The site on the energy transducer TonB from Balneatrix alpica mixes nonpolar side chains with acidic and basic ones, across strands and a neighboring helix. A binder has to cover the greasy surface without cutting those charges off from water, unless it offers them partners in return.

Target sequence: QAQAQAQAQAQAQAQAQAQAQAQAQAQAQQSASANRRASSILQAPRYVLGSAANPHPPYPERARRQGWQGQVVLGVWVNSNGEVVDIAVQQSSGYALLDRSALSTLKRWQFKPSGLARQHLPIRIEFRLDQ

Starting binder, a 123-residue nanobody: QVQLQESGGGLVQAGGSLRLSCAASGQTIFLSAMGWFRQAPGKEREFVALIKLYLDITYYADSVQGRFTISRDNAETTVYLQMNSLKPEDTAVYYCAAGSGFPLRRPSDYQYWGQGTQVTVSS

In silico complex, binder last:
């Protein structure tokens, strides 16, 4: 119940923060071979999972009753104002209902404004049941 | 993969209307947008309209703004192009396209294409 949501929140936040840091580091390494303008692009968009601006995707009631679990990876494109301007599934959870819950929620996320041209990052959302 | 099937083309008098449909099937969950391009004889394929499948956002070429409306149904991955106030200059083969990524305004940005449907607008 609350513990399953808390575990999903904690795992998603930890993975998202690790992914954001890894993306920033990988971008820095790849951009160093490109040019110095890349340093202004290296700031990953920031978010706080569970906040009002970045709420957790709800566990669909039917999925919970059926015992469906999984992990979805979303590709998210964010503009300089922190708004989502494109979103797509990069890796399915195996269940469309879970994938759609993540899509419908994250498309409305507001990231911290970065001032940078459009940025792309993967966001991993895990749906787990705790019984 | 994804398969696209178009319908709705035909011959219409200037000032008339047509509605094109494009149904997508297959692994459509990975798509982020669907759109329409057109190609007149001797010209390059040009952007007409697109809709972001998970966002409430549509985009149109300047030449069709205000006359064409792109929409989709929410239950199935089908998009429609309502074309009103048609002009002879709108005569072309219209292609449905689907893909993911950004900005999705050029033909090279799209991974999947329909076979095309002819629209002919007589003066």
């Amino acid at each position: 119940q609350a513990q399953a949501q808390a575990q999903a929140q904690a795992q998603a936040q930890a993975q998202a923060q690790a992914q954001a840091q890894a993306q920033a580091q990988a971008q820095a390494q790849q951009s160093a071979s490109a040019n110095r303008r890349a340093s202004s692009i290296l700031q990953a968009p920031r978010y706080v999972l569970g906040s009002a601006a970045n709420p957790h995707p709800p566990y669909p009631e039917r999925a919970r009753r059926q015992g469906w679990q999984g992990q979805v990876v979303l590709g998210v494109w964010v503009n300089s104002n922190g708004e989502v301007v494109d979103i797509a599934v990069q890796q399915s959870s195996g269940y469309a209902l879970l994938d759609r819950s993540a899509l419908s929620t994250l498309k409305r996320w507001q990231f911290k404004p970065s001032g940078l041209a459009r940025q792309h990052l993967p966001i991993r959302i895990e749906f787990r049941l705790d019984q | 993969q994804v398969q696209l099937q178009e319908s709705g083309g035909g011959l219409v008098q200037a000032g008339g209307s047509l509605r094109l449909s494009c149904a997508a099937s297959g692994q459509t969950i990975f798509l982020s947008a669907m759109g329409w391009f057109r190609q007149a004889p001797g010209k390059e394929r040009e952007f007409v309209a697109l809709i972001k499948l998970y966002l409430d956002i549509t985009y149109y070429a300047d030449s069709v703004q205000g006359r064409f409306t792109i929409s989709r149904d929410n239950a199935e991955t089908t998009v429609y192009l309502q074309m009103n106030s048609l002009k002879p200059e709108d005569t072309a083969v219209y292609y449905c396209a689907a893909g993911s990524g950004f900005p999705l305004r050029r033909p090279s940005d799209y991974q999947y294409w329909g076979q095309g449907t002819q629209v002919t607008v007589s003066s």

Numbering is sequential along each chain, with no antibody scheme applied. All structures here, and all gains, losses and neutral effects, are computational estimates rather than measurements.

At the start, the binder's CDR1 lays I29 against target V89, and F30 against target V89 and Q90. In CDR2, K52 forms a salt bridge with target D86, Y54 rests on target I87 and L103, and L55 meets target V85, D86 and K107. F102 in CDR3 touches target R118. Each candidate adds one mutation to the working design, the best one so far.

## Candidate 1: F30Y

F30Y brings essentially no predicted change from the working design. The tyrosine keeps the CDR1 contacts with target V89 and Q90 and extends to Q91 and S92, while binder S32 and L55 pick up target A88 and I87, respectively. The wider footprint brings no evident benefit, and F30 stays.

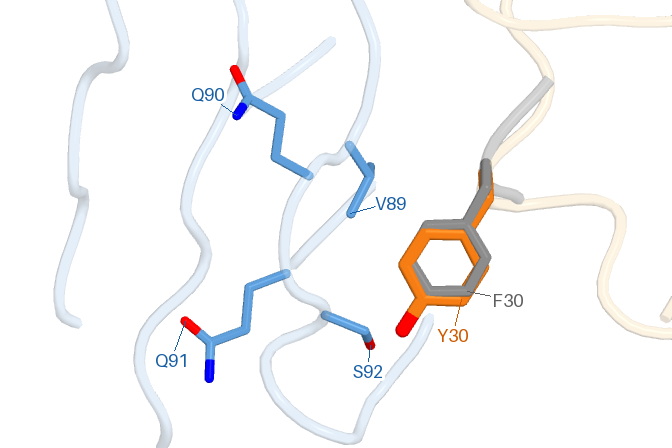
F30Y beside target V89, Q90, Q91 and S92, with the old side chain gray, the new one orange and target residues blue. Dashes in these pictures mark polar contacts in a single prediction; only those that persist from model to model count as bonds in the text.

## Candidate 2: Y54W

Y54W is predicted to strengthen binding. Like the tyrosine, this CDR2 tryptophan lies on target I87 and L103 and makes a backbone hydrogen bond to K107, but it also reaches R100. Binder L55 gains target I87. The larger ring probably covers the nonpolar surface between strand and helix more fully. Y54W enters the working design.

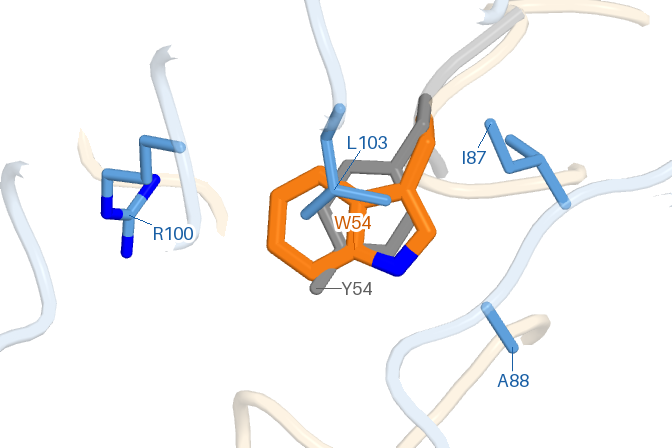
Y54W with target I87, A88, R100 and L103.

## Candidate 3: F30L

F30L likely disfavors complex formation in the model. With W54 present, binder F30 spans target V89 through S92, whereas leucine reaches only V89. A new contact between binder I29 and target L103 does not compensate. A branched side chain seems a poor substitute for the broad ring, so F30 remains.

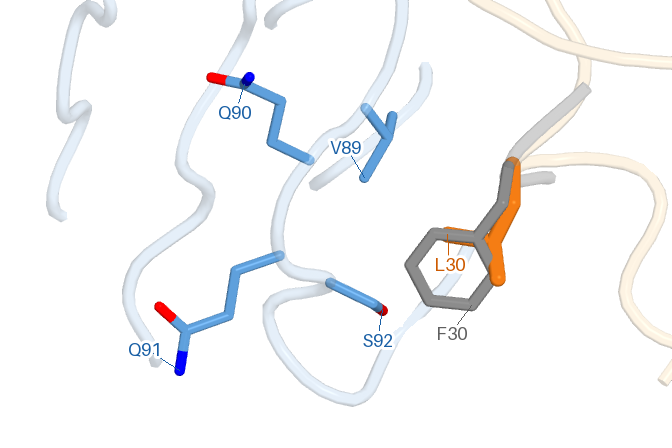
F30L with target V89, Q90, Q91 and S92.

## Candidate 4: F30Y

Now made alongside W54, F30Y is expected to leave the binder better able to bind. The pose shifts, and the ring keeps target V89 but trades Q90 through S92 for packing and a hydrogen bond with D99. Binder I29 moves from target V89 to L103, binder W54 adds target S104, and binder L55 adds target V84.

The hydroxyl plausibly pays off because it now has a carboxylate partner. A mutation that is neutral in one background can therefore help in another. F30Y is carried forward.

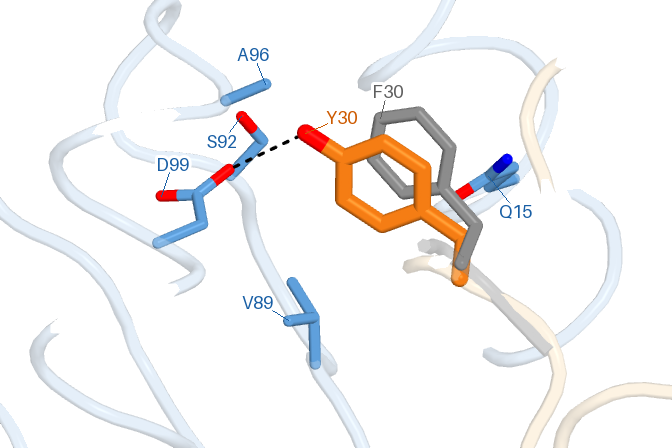
F30Y near target V89, S92, A96 and D99, with the old binder laid onto the new pose.

## Candidate 5: Q27L

Q27L is a computed regression from the working design. Neither side chain at this CDR1 position holds a steady target contact, so the effect appears indirect. As the pose shifts, binder I29 loses target R100 and L103, and binder Y30 exchanges its hydrogen bond to target D99 for one to the S92 backbone. The contacts do not explain the shift itself. Q27 is kept.

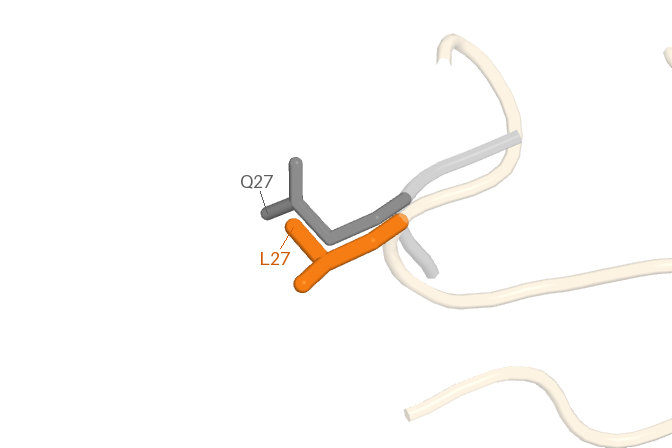
Q27L, with the old binder laid onto the new pose and no target residue close enough to draw.

## Candidate 6: I29V

I29V weakens predicted binding. In the working design, this CDR1 isoleucine lies along the target helix at D99, R100 and L103. Valine, one carbon smaller, retains only R100 in a shifted pose. The extra reach of isoleucine appears to matter, and it stays.

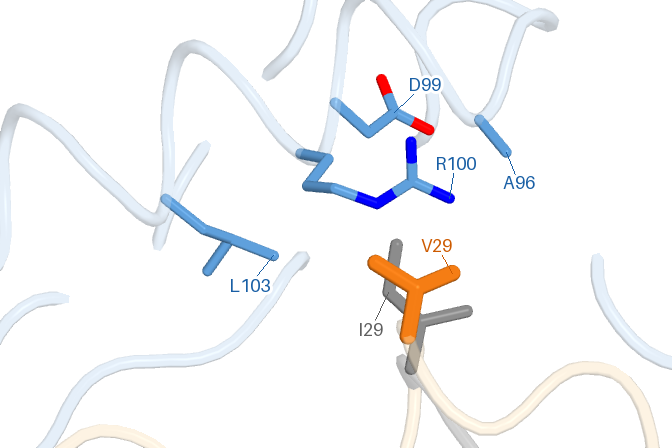
I29V with target A96, D99, R100 and L103.

## Candidate 7: Y30M

Y30M is modelled as disfavoring complex formation. Methionine touches target V89 and Q90 but gives up D99 and its hydrogen bond. The pose change extends to CDR2, where binder W54, L55 and I57 lose target S104, V84 and V85, respectively. A flexible nonpolar chain apparently cannot seat the binder as tyrosine does, and the mutation is dropped.

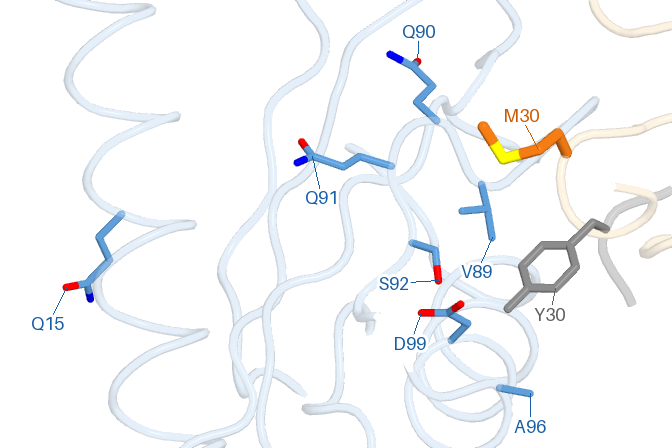
Y30M with target residues including V89, Q90, S92 and D99.

## Candidate 8: F102R

The F102R variant is expected to bind about as well as the working design. In CDR3, F102 by now lies against target W77, D86, I87 and A88. Arginine keeps W77 and D86 and forms a salt bridge with the latter, but sits against the like charge of target R118.

The pose also shifts, taking binder I29 off target R100 and L103 and redirecting the hydrogen bond of binder Y30 from target D99 to the S92 backbone. Gains and losses may simply cancel. F102 is retained.

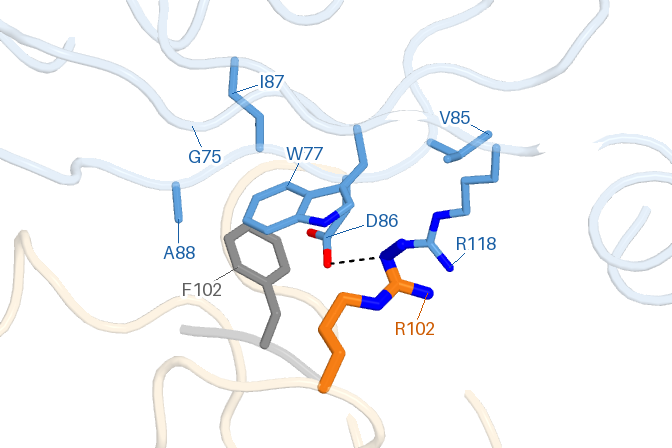
F102R with target residues including W77, D86, A88 and R118.

## Candidate 9: I29W

I29W is a large predicted step back from the working design. Isoleucine fits against target D99, R100 and L103, but the tryptophan variant cannot be placed reliably, so its contacts are unknown. The indole may be too bulky to lie against the helix. Together with valine, it suggests a narrow size preference, and I29 stays.

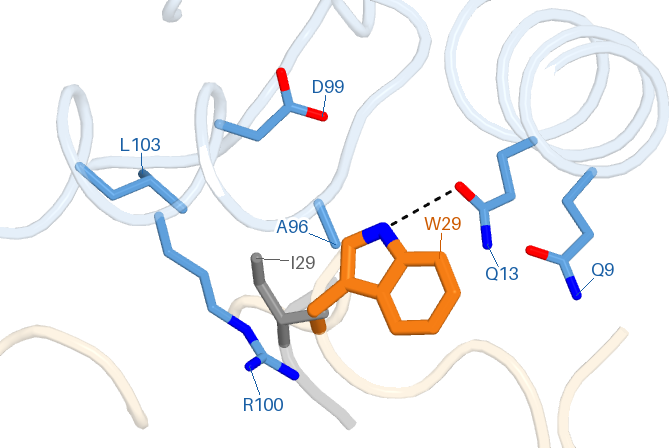
I29W with target residues including A96, D99, R100 and L103.

## Candidate 10: Y30K

Y30K sharply weakens computed binding. Lysine could in principle pair with target D99, the tyrosine's partner, yet it only grazes A88, V89 and Q90. In the altered pose, binder W54, I57 and F102 lose target S104, V85 and D86, respectively. Opposite charge alone seems unable to replace a packed ring, so Y30 is kept.

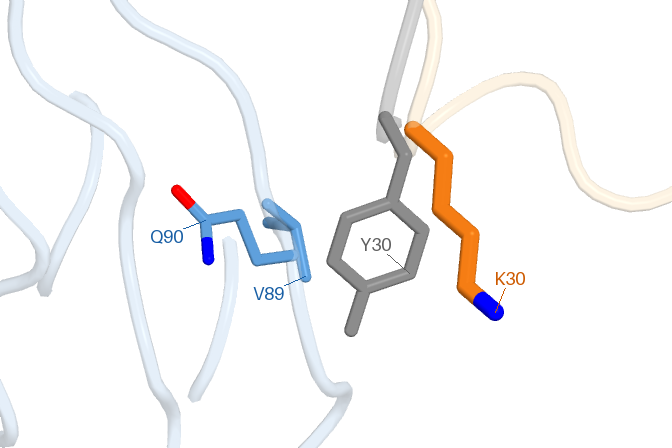
Y30K near target V89 and Q90, with the old binder laid onto the new pose.

## Candidate 11: K52L

K52L is predicted to strongly disfavor complex formation. The CDR2 lysine both packs against target D86 and pairs with its charge, while leucine merely brushes V85. The binder shifts, and its I57 loses target V85. The salt bridge is probably an important anchor, though lost length may contribute too. K52 remains.

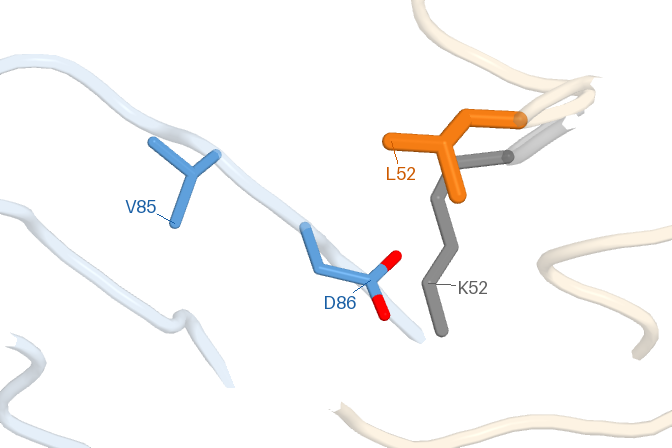
K52L with target V85 and D86.

## Candidate 12: Y30R

The Y30R variant is expected to be far less able to bind. No dependable pose emerges to compare with the tyrosine's hold on target V89 and D99, so contacts cannot explain the loss. The result echoes lysine in suggesting that a long cation suits this position poorly, and the mutation is set aside.

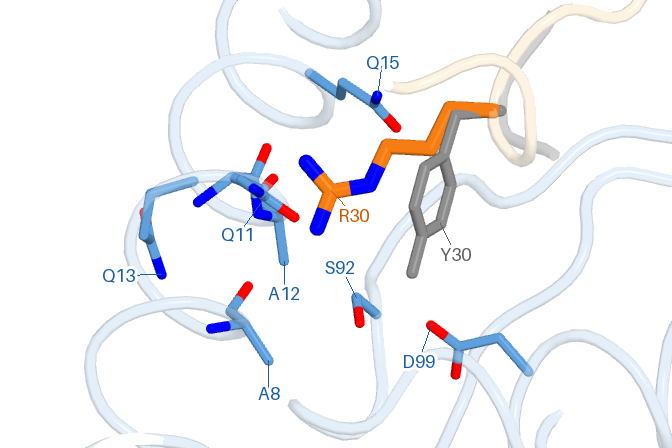
Y30R laid onto the earlier design's pose, with target residues including S92 and D99.

## Candidate 13: W54L

W54L marks a steep computed regression from the working design. Tryptophan covers target I87, L103 and S104 and makes the backbone hydrogen bond to K107, whereas the leucine variant has no trustworthy placement. Since tyrosine also supports a pose, the position seems to need a broad aromatic face beyond simple hydrophobicity. W54 stays.

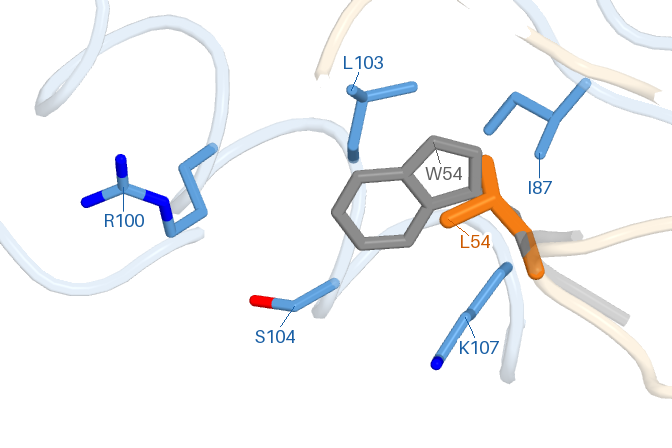
W54L with target I87, R100, L103, S104 and K107.

## Candidate 14: L55R

L55R weakens modelled binding. The CDR2 leucine lies across target V84 through I87 and against K107, while arginine only skims K107. Neighboring binder W54 slides from target L103 and S104 toward V84 and V85. Arginine probably suffers from both lost nonpolar packing and the nearby positive charge, and L55 is retained.

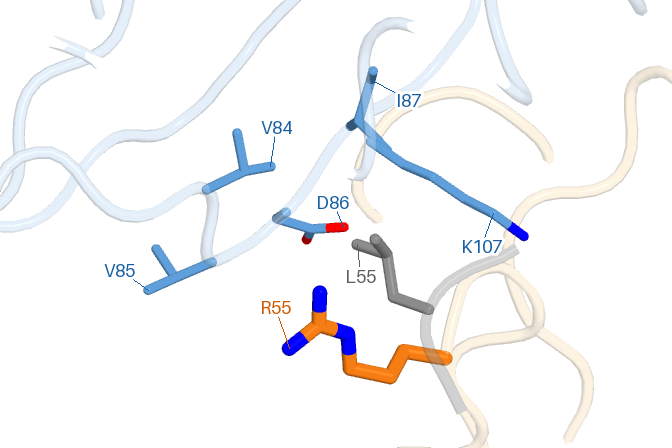
L55R with target V84, V85, D86, I87 and K107.

## Candidate 15: A33R

A33R likely favors complex formation in the model. Alanine at this CDR1 position has no lasting target contact, but arginine reaches target D86 and forms a salt bridge. The pose adjusts, so that binder I29 gains target A96 and binder Y30 adds packing and a hydrogen bond with target S92, while binder W54 releases target S104.

The benefit plausibly comes from the new charge pair together with the reseating of CDR1. A33R joins the working design.

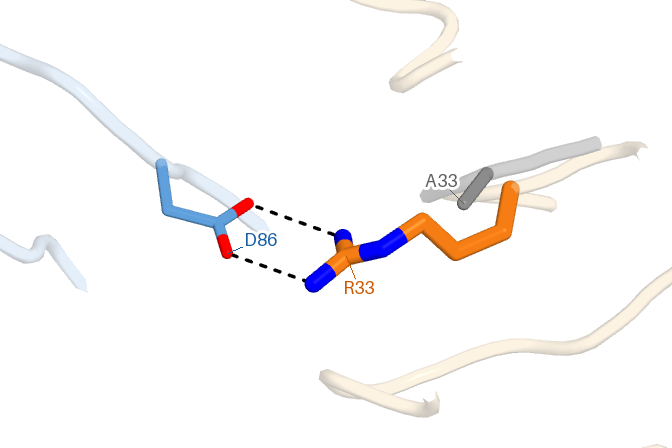
A33R with target D86.

## Candidate 16: I29E

I29E is predicted to leave the binder much less able to bind. Isoleucine now rests on target A96, D99 and R100, and the glutamate variant yields no reliable arrangement. Burying a carboxylate beside target D99 could be costly even with R100 nearby, though no pose confirms this. I29 is kept.

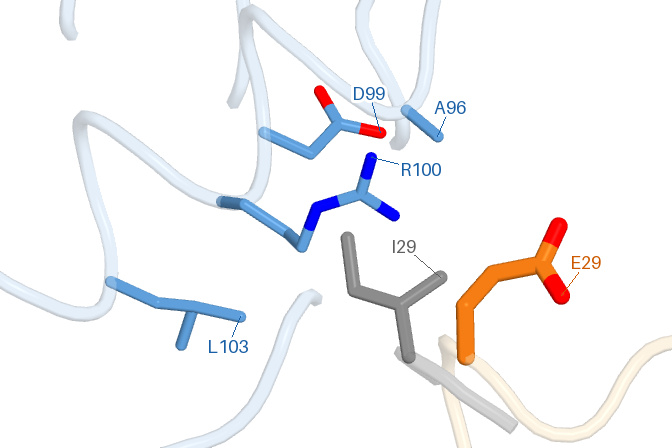
I29E with target A96, D99, R100 and L103.

## Candidate 17: Y30S

Y30S falls far behind the working design in predicted binding. Serine keeps a hydroxyl but loses the hydrogen bonds to target S92 and D99, and scarcely reaches A88 and V89. The pose shifts, and binder R33 loses its salt bridge. New hydrogen bonds, between the backbones of binder I29 and target V89 and from binder S32 to target D86, do not make up the loss. The hydroxyl seems to need the ring to position it, and Y30 stays.

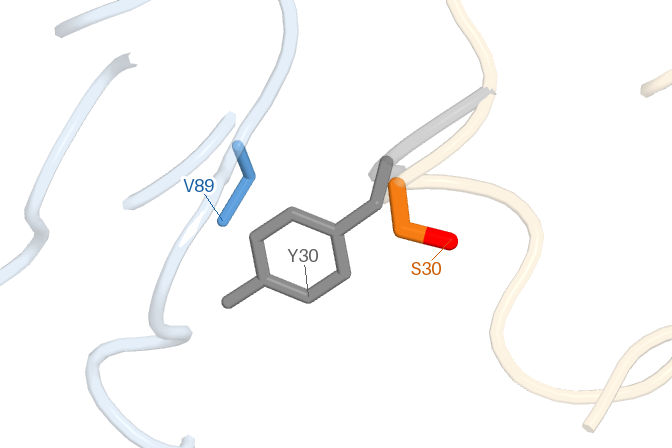
Y30S near target V89, with the old binder laid onto the new pose.

## The final design and what the site favors

The best design is candidate 15, which combines F30Y, A33R and Y54W. It is predicted to bind far better than the starting nanobody, and its interface is modelled with confidence.

Final sequence: QVQLQESGGGLVQAGGSLRLSCAASGQTIYLSRMGWFRQAPGKEREFVALIKLWLDITYYADSVQGRFTISRDNAETTVYLQMNSLKPEDTAVYYCAAGSGFPLRRPSDYQYWGQGTQVTVSS

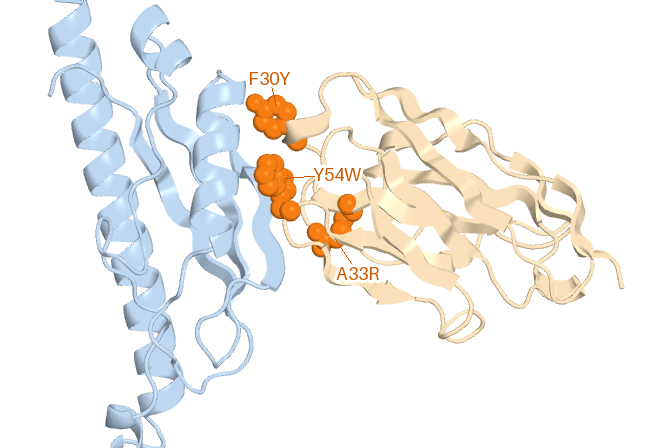
The final complex, with the target pale blue, the binder pale orange and side chains that differ from the start as orange spheres.

The predictions favor aromatic rings at binder positions 30 and 54. Tyrosine at 30 packs against target V89 while hydrogen bonding to S92 and D99, an advantage that appears only once W54 is present. Tryptophan at 54 covers target I87 and L103. Beside each ring, a medium-sized aliphatic residue is preferred: isoleucine at 29 against the target helix, and leucine at 55 against target V84 through D86 and K107.

Positive charge is favored at binder positions 33 and 52, where arginine and lysine pair with target D86. At binder position 102, phenylalanine covers the patch around target W77 and A88, and arginine offers no clear gain in the one background tested.

The predictions argue against cations at binder positions 30 and 55, against removing the rings at 30 and 54 or the lysine at 52, and against smaller, bulkier or acidic replacements at 29. Even binder Q27, with no steady contact, is best left alone, since a change there can move the residues that carry the interface.